Researcher: The target is AllR, an HTH-type transcriptional repressor from Alteromonadales: MTNPLKRIQSVERAFSLLEAIAQLGGSARLNQLVEYCELNKTTAHGLLNTLVNLGYAERSETHYTLGARLTTLSEPINFQHQQIRVRFQSI

The starting design is a nanobody: EVKLVESGGGLVQPGGSLRLSCAASGSIFSFDIMGWYRQTPGKQRDLVADILTDGNTNYGDSVKGRFTISRDNTKNTVYLQMNSLKPEDTAVYYCYGLDEYDNDYWGQGTQVTVSS

In silico complex, binder last:
């Protein structure tokens, strides 16, 4: 009985909340996220507030959506696609 | 019918303090979450702070260390102590409540203006 990898719950829970927003159609209320992720309300609420302050989630009044910072985070995955060569020809 | 009634807004100089109060009128009703949002023209309402029944709190980053939220569950009342006020805190402040059935309740809003 060995578990060589230590998992930090708050990290897992934060990403589960982001994935839950996506799975629930891109916009979700606190209580939907609490039920989906099986978190207590205090834990989910605190983590969502942190994600909003970091820009990985956004609030639209009482709904949570995915934050634009996630797009920035993903850009290196598409880096090869961004190779643009500028050629100058003088005549 | 549940109504949220705010008080305590007004005009204050930078560095000053205000205390907002909000009570749920005529209700034996309880809220899972009570809190405060604020809104400037042309923008949606932003969370300032909220507080759960168990006393756990969350604050927007721009108000941490300057604002303190508290609630009295027996009176269905939430308070916002605002210290070290800045011109950027100028907004309409709305009381908010969330009940156990996922219904939102909003107050009418109170103007806070921080200006010399």
């Amino acid at each position: 009985m060995t578990n060589p990898l230590k998992r930090i719950q708050s990290v897992e829970r934060a990403f589960s909340l982001l994935e839950a927003i996506a799975q629930l159609g891109g916009s979700a209320r606190l209580n939907q996220l609490v039920e989906y992720c099986e978190l207590n309300k205090t834990t989910a609420h605190g983590l969502l507030n942190t994600l909003v302050n970091l820009g990985y989630a956004e609030r639209s009044e009482t709904h949570y959506t995915l934050g634009a910072r996630l797009t920035t985070l993903s850009e290196p995955i598409n880096f090869q696609h961004q190779q643009i060569r500028v050629r100058f020809q003088s005549i | 019918e549940v109504k949220l009634v705010e008080s305590g807004g007004g005009l204050v100089q930078p560095g000053g303090s205000l205390r907002l109060s909000c009570a749920a009128s005529g209700s034996i009703f309880s809220f899972d979450i009570m809190g405060w949002y604020r809104q400037t023209p042309g923008k949606q309402r932003d969370l300032v702070a909220d507080i759960l029944t168990d006393g756990n709190t969350n604050y927007g980053d721009s108000v941490k260390g300057r604002f303190t939220i508290s609630r009295d569950n027996t009176k269905n009342t939430v308070y916002l102590q605002m210290n070290s006020l800045k011109p950027e805190d100028t907004a309409v402040y709305y009381c908010y409540g969330l009940d156990e059935y996922d219904n939102d309740y909003w107050g009418q809003g109170t103007q806070v203006t921080v200006s010399s």

With each chain numbered sequentially, not by an antibody scheme, how does it sit?

Modeller: The structures are computer models, and the binding effects are predicted from them, not measured. The binder's CDR2 lies against a target helix: D50 hydrogen-bonds to H45, D54 to T42, and L52 packs on both. D32 in CDR1 forms a salt bridge with the target's K41, while D102 and D104 in CDR3 pair with R29 on a target loop. Framework residues Y37, Q44, R45, L47 and W106 cover the target's stretch from R59 to T62.

Researcher: Take N56L with D102S. The binder's N56 grazes T42, while D102 pairs with R29 and hydrogen-bonds to its backbone and to N31.

Modeller: Predicted binding is greatly reduced, and the variant has no reliable pose. Serine cannot balance arginine's charge, a plausible cause, though N56L may contribute.

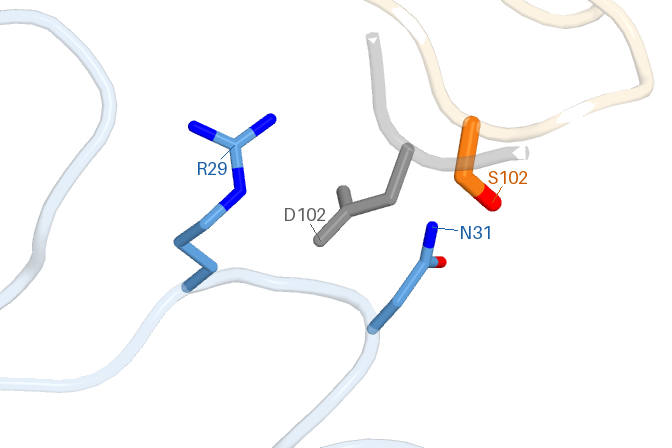
D102S near the target's R29 and N31, overlaid on the earlier pose, with the old side chain gray, the new one orange and target residues blue. Only one of the repeated predictions is pictured each time, with dashes for its possible hydrogen bonds; the description keeps to bonds found in a majority of the models.

Researcher: What about D54S and Y96T? D54 bonds to the target's T42, and Y96 in CDR3 rests on T62.

Modeller: That pair ranks far lower, with no convincing placement. Both side chains get shorter and may no longer reach their partners.

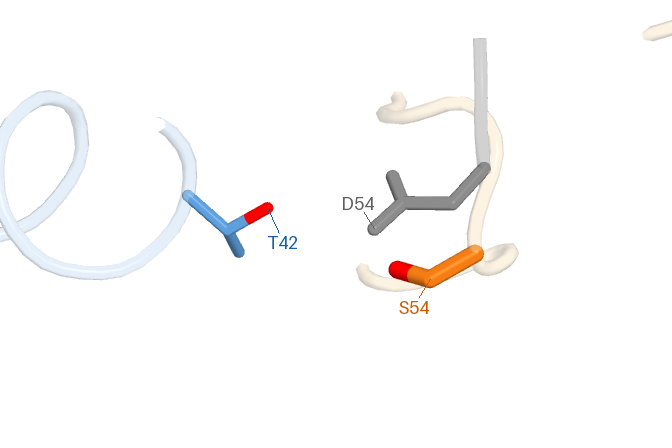
D54S beside the target's T42.

Researcher: And N58V with L98S? N58 in CDR2 packs on the target's N49, and L98 in CDR3 brushes R29 and N31.

Modeller: Predicted affinity rises, making this the current lead. V58 packs on both H45 and N49, while S98 only skims R29. The binder also gains a salt bridge from D50 to R59 and a hydrogen bond from N56 to H45. Compact, nonpolar valine may seat CDR2 better on the helix, although either replacement could be responsible.

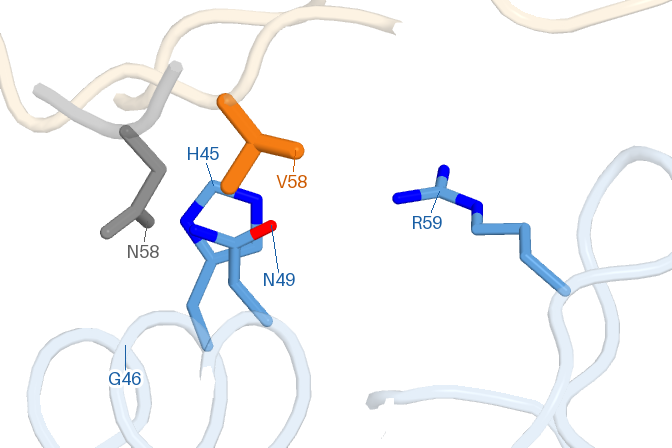
N58V with the target's H45, G46, N49 and R59.

Researcher: On that lead, how do L52V and D104E fare? L52 lies against the target's K41, T42 and H45, and D104 pairs with R29.

Modeller: They are predicted to be strongly deleterious. V52 reaches only H45, and E104 gives up R29 to bond with and pack on T62. The binder's N56 also loses its bond to H45, and R45 its backbone bond to E61. Valine is probably too short to span the helix patch.

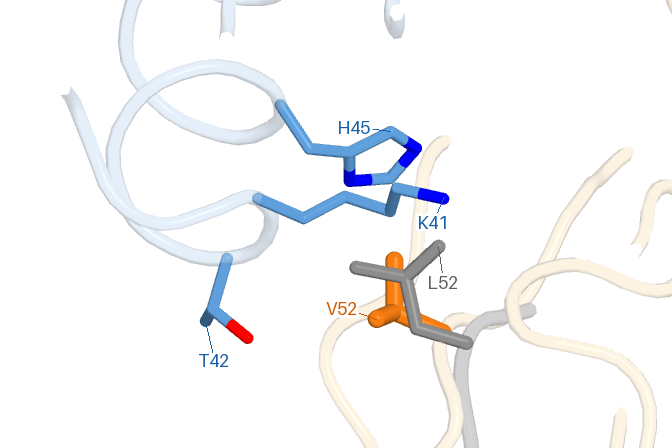
L52V against the target's K41, T42 and H45.

Researcher: Suppose D104E comes with D32Y. The original aspartates form salt bridges with the target's R29 and K41, respectively.

Modeller: The variant ranks lower. E104 keeps the R29 bridge this time and bonds to T62, but Y32 merely packs on K41. The binder's Y37 gains packing on T62 while losing a bond to the E61 backbone. Aromatic packing may be a poor substitute for charge pairing with lysine.

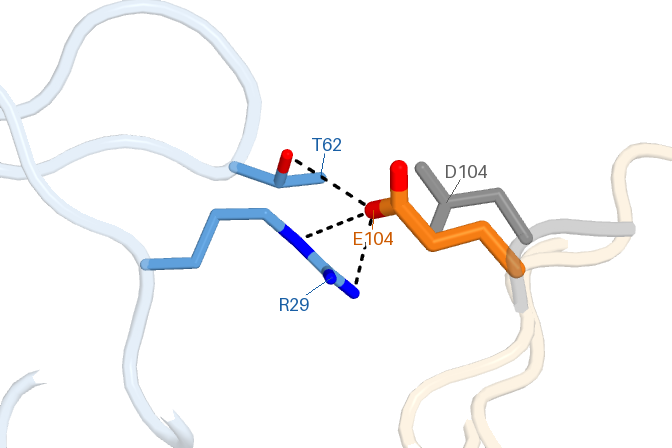
D104E with the target's R29 and T62.

Researcher: What if those same bridging aspartates become D32T and D104N?

Modeller: Predicted affinity falls steeply, and no dependable complex emerges. Both new residues can hydrogen-bond, but neither is charged, suggesting that polarity alone is insufficient opposite K41 and R29.

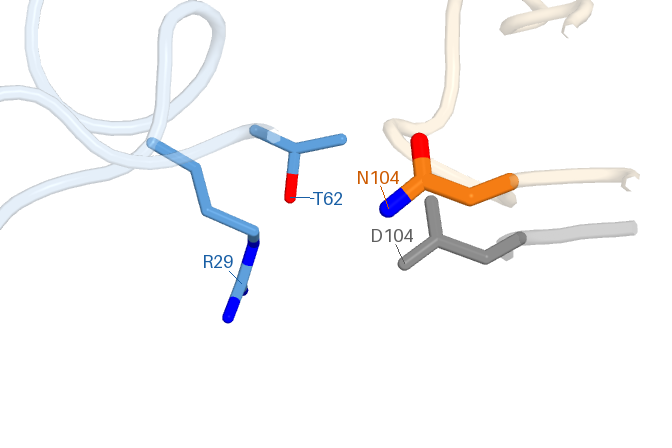
D104N near the target's R29 and T62.

Researcher: Consider I33V and D102L. I33 in CDR1 lightly touches the target's L30, and D102 holds R29 and N31.

Modeller: This is computed to be highly unfavorable, with the pose left uncertain. Leucine's side chain offers neither charge nor hydrogen bonds to that polar pair, which seems more consequential than trimming I33.

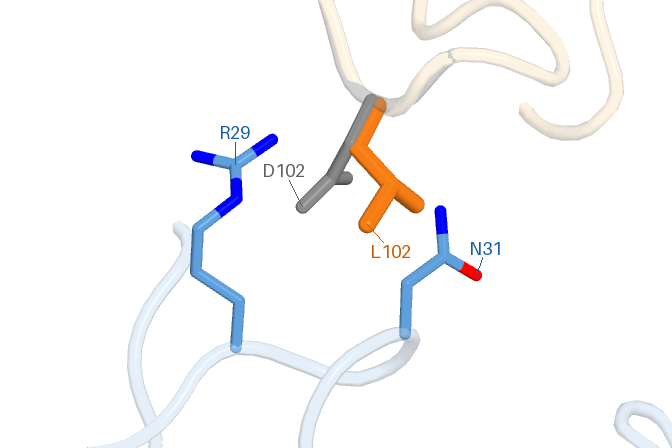
D102L overlaid on the earlier pose, by the target's R29 and N31.

Researcher: How about L52E with T57I, both in CDR2? L52 covers the target's K41, T42 and H45, whereas T57 just grazes H45.

Modeller: Predicted binding is sharply reduced, and the binder finds no clear position. Glutamate might seem suited to a nearby lysine, but partly burying a charge costs hydration, and this spot may need a nonpolar surface. T57I could also matter.

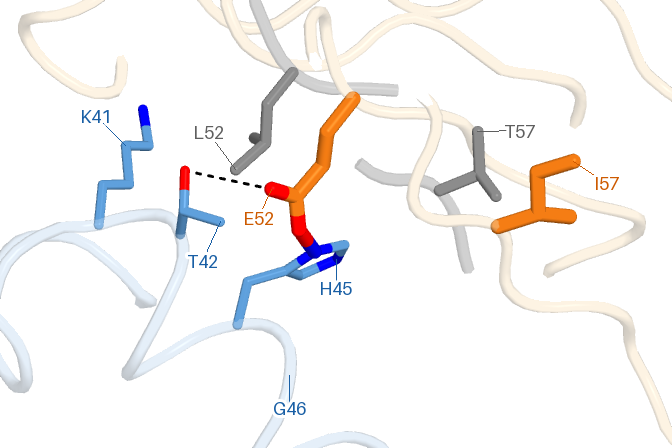
L52E and T57I facing the target's K41, T42, H45 and G46.

Researcher: Then L52G with D104S, replacing the leucine on that helix and an aspartate paired with R29?

Modeller: It ranks far below the current lead, without a trustworthy pose. Glycine removes the packing side chain and serine removes the charge, so two separate anchors are probably weakened together.

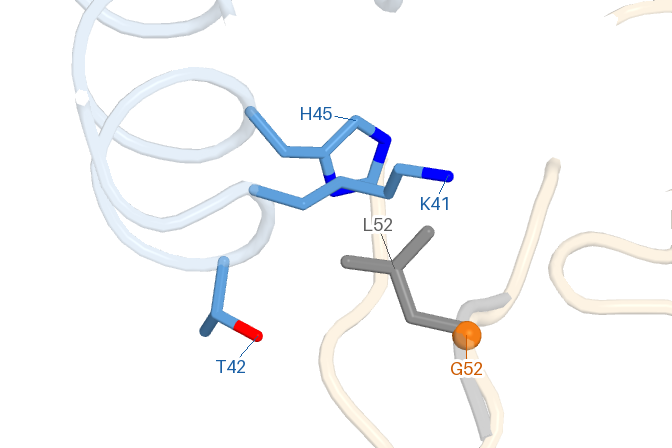
L52G overlaid on the earlier pose, opposite the target's K41, T42 and H45.

Researcher: What do D50N and V58Y do? D50 bonds to the target's H45 and pairs with R59, and V58 packs on H45 and N49.

Modeller: Predicted affinity falls. N50 keeps the H45 bond but loses the salt bridge, and the binder's Y37 also loses its bond to R59. Y58 contacts N49 alone. The charge at 50 may help hold R59, and tyrosine may be too bulky for valine's niche.

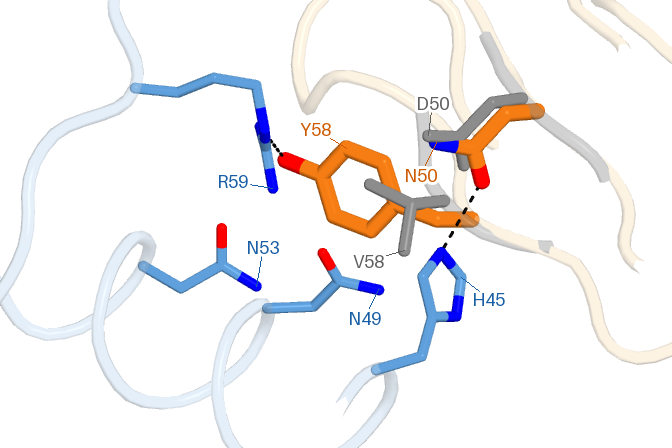
V58Y and D50N with the target's H45, N49, N53 and R59.

Researcher: And D32Q with D104W, at the aspartates bridging to K41 and R29?

Modeller: The combination is predicted to be severely deleterious, and its docking is unresolved. Both charges disappear again, and tryptophan's large ring may also crowd the target's loops.

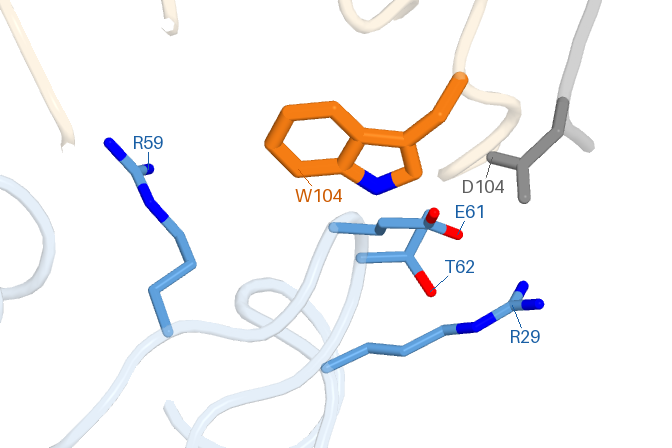
D104W among the target's R29, R59, E61 and T62.

Researcher: Take L52D and V58S. Both current residues pack on the target's H45, with L52 extending to K41 and T42, and V58 to N49.

Modeller: Predicted binding is much reduced, with no credible pose. Small polar groups replace both hydrocarbon side chains, consistent with this helix face needing nonpolar cover.

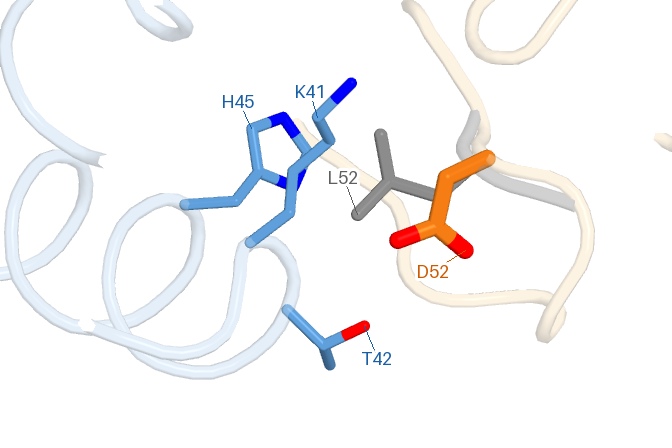
L52D overlaid on the earlier pose, near the target's K41, T42 and H45.

Researcher: What about N56S with Y101K? N56 packs on the target's T42 and bonds to H45, while Y101 in CDR3 has no stable partner on the target.

Modeller: Predicted binding is improved, and this becomes the current lead. S56 only brushes T42 and H45, and K101 makes no lasting contact either. The contacts don't explain the gain.

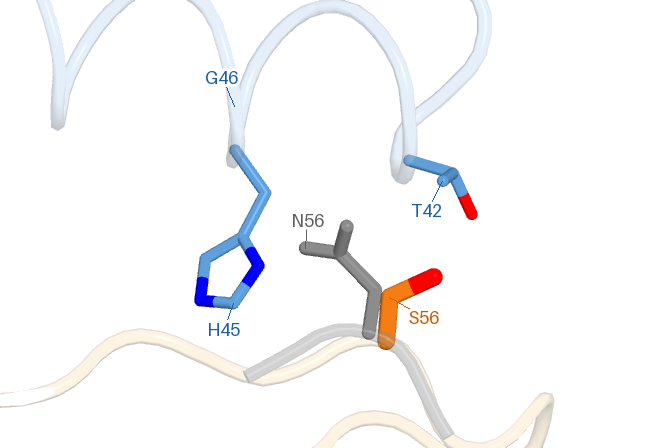
N56S beside the target's T42, H45 and G46.

Researcher: From there, how do Y59R and D102N compare? The binder's Y59 in CDR2 skims N49, and D102 engages R29 and N31.

Modeller: They are computed to be very unfavorable. R59 on the binder finds no steady partner. N102 still hydrogen-bonds to R29 and N31, but the salt bridge is gone. Since asparagine closely matches aspartate in shape, this points to the charge, though Y59R prevents a clean test.

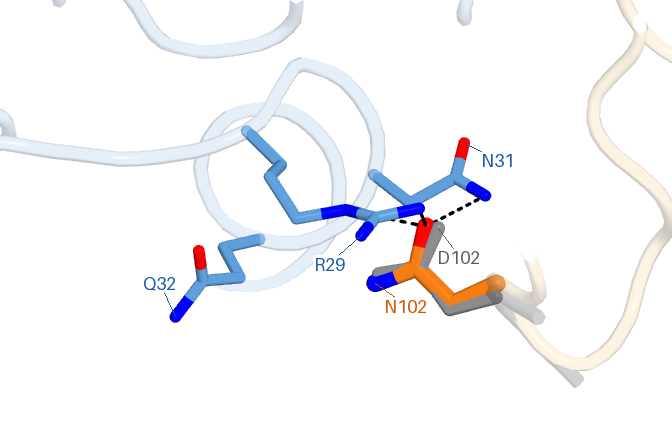
D102N with the target's R29, N31 and Q32.

Researcher: And S56H with Y96Q? S56 lightly contacts the target's T42 and H45, and Y96 packs on T62.

Modeller: This variant ranks higher and takes over as the current lead. H56 packs on T42 and H45 and hydrogen-bonds to H45, while Q96 stays against T62. Elsewhere, the binder's D32 gains a bond to N31, S98 bonds to R29, and I33 packs on L30, although R45 loses its backbone bond to E61 and W106 leaves T62. Histidine's ring plausibly helps by combining packing with polar bonding, but Y96Q may share the credit.

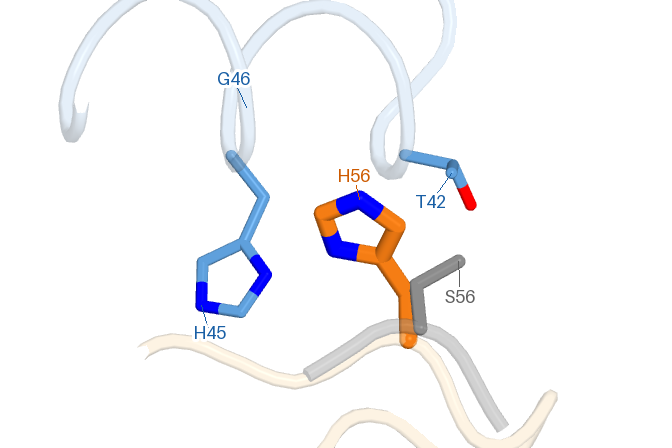
S56H against the target's T42, H45 and G46.

Researcher: With those in place, what of D50Y and D102T? D50 links the target's H45 and R59, and D102 links R29 and N31.

Modeller: Predicted affinity falls drastically, and no pose is well supported. Each replacement takes an acid away from an arginine, and a hydroxyl probably cannot compensate.

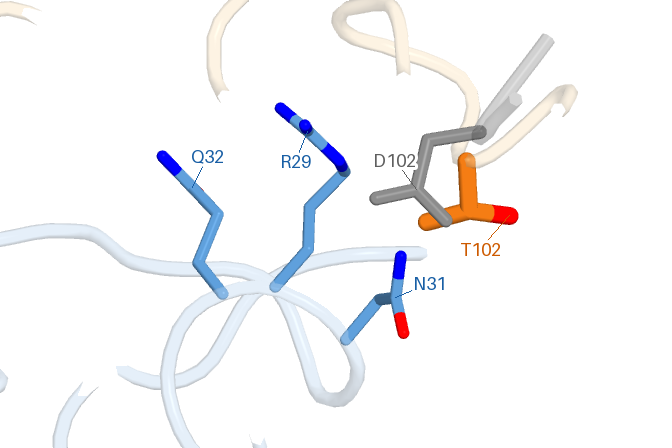
D102T near the target's R29, N31 and Q32.

Researcher: Consider V58N with D104E. V58 packs on the target's H45 and N49, and D104 now both pairs with R29 and bonds to T62.

Modeller: Predicted binding is reduced. E104 retains both partners. N58 bonds to N49 but no longer packs on H45, and the binder's H56 loses H45 too. Nearer the framework, R45 and W106 regain contacts, while Y37 loses its bond to the E61 backbone. Weaker cover of H45 is a likely cause, though the longer acid may contribute.

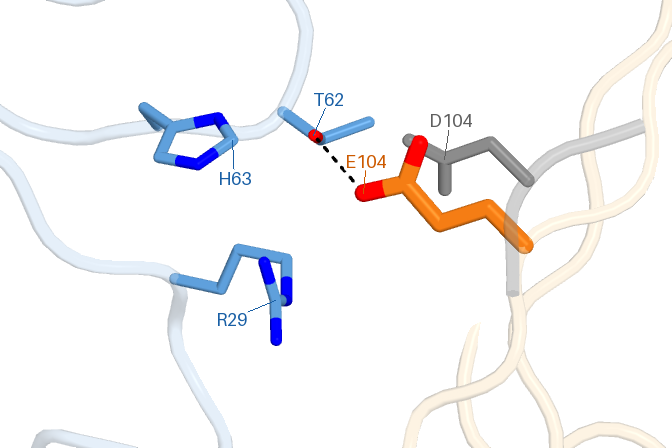
D104E with the target's R29, T62 and H63.

Researcher: What happens with D50A and L52F? D50 holds the target's H45 and R59, and L52 packs on K41 and H45.

Modeller: The variant ranks much lower and yields no reliable arrangement. Alanine can make neither of aspartate's polar contacts, and phenylalanine, though nonpolar, may be too large for leucine's place.

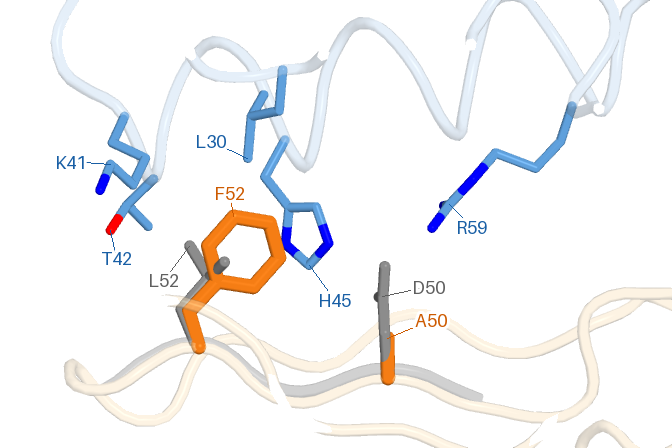
L52F and D50A overlaid on the earlier pose, with the target's L30, K41, T42, H45 and R59.

Researcher: Which design is best overall?

Modeller: The current lead, carrying N56H, N58V, Y96Q, L98S and Y101K relative to the start. It ranks far higher than the starting design, and its interface is predicted with confidence. Its sequence is: EVKLVESGGGLVQPGGSLRLSCAASGSIFSFDIMGWYRQTPGKQRDLVADILTDGHTVYGDSVKGRFTISRDNTKNTVYLQMNSLKPEDTAVYYCQGSDEKDNDYWGQGTQVTVSS

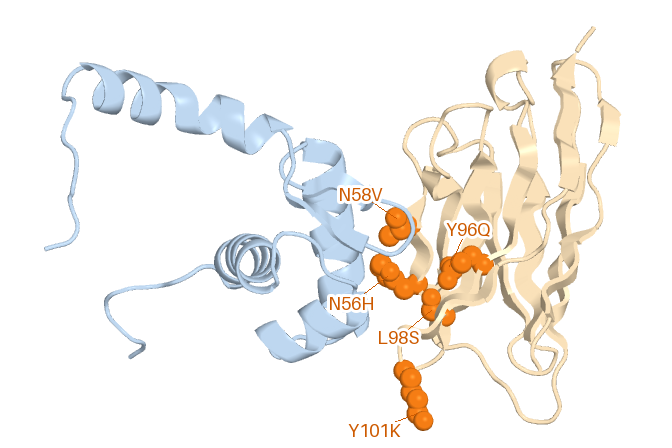
The final complex, with the target pale blue, the binder pale orange and side chains that differ from the start as orange spheres.

Researcher: So what does this target want from a binder?

Modeller: The predictions favor acids facing its basic residues: binder D32 at K41, D50 at R59 and H45, and D102 and D104 at R29. Along the target's helix, they favor medium-sized nonpolar side chains, L52 and V58, with H56 packing and bonding at H45 and D54 bonding to T42. The binder's Y37, R45, L47 and W106 hold R59 and E61, although they were never varied, and Q96 suffices against T62.

Replacements came in pairs, so individual preferences remain inferences. Still, the predictions argue against neutralizing those aspartates, lengthening D104, making position 52 smaller, larger or charged, and putting polar or bulky residues at 58. The predicted gains come from changes around the charged anchors that leave the anchors themselves intact.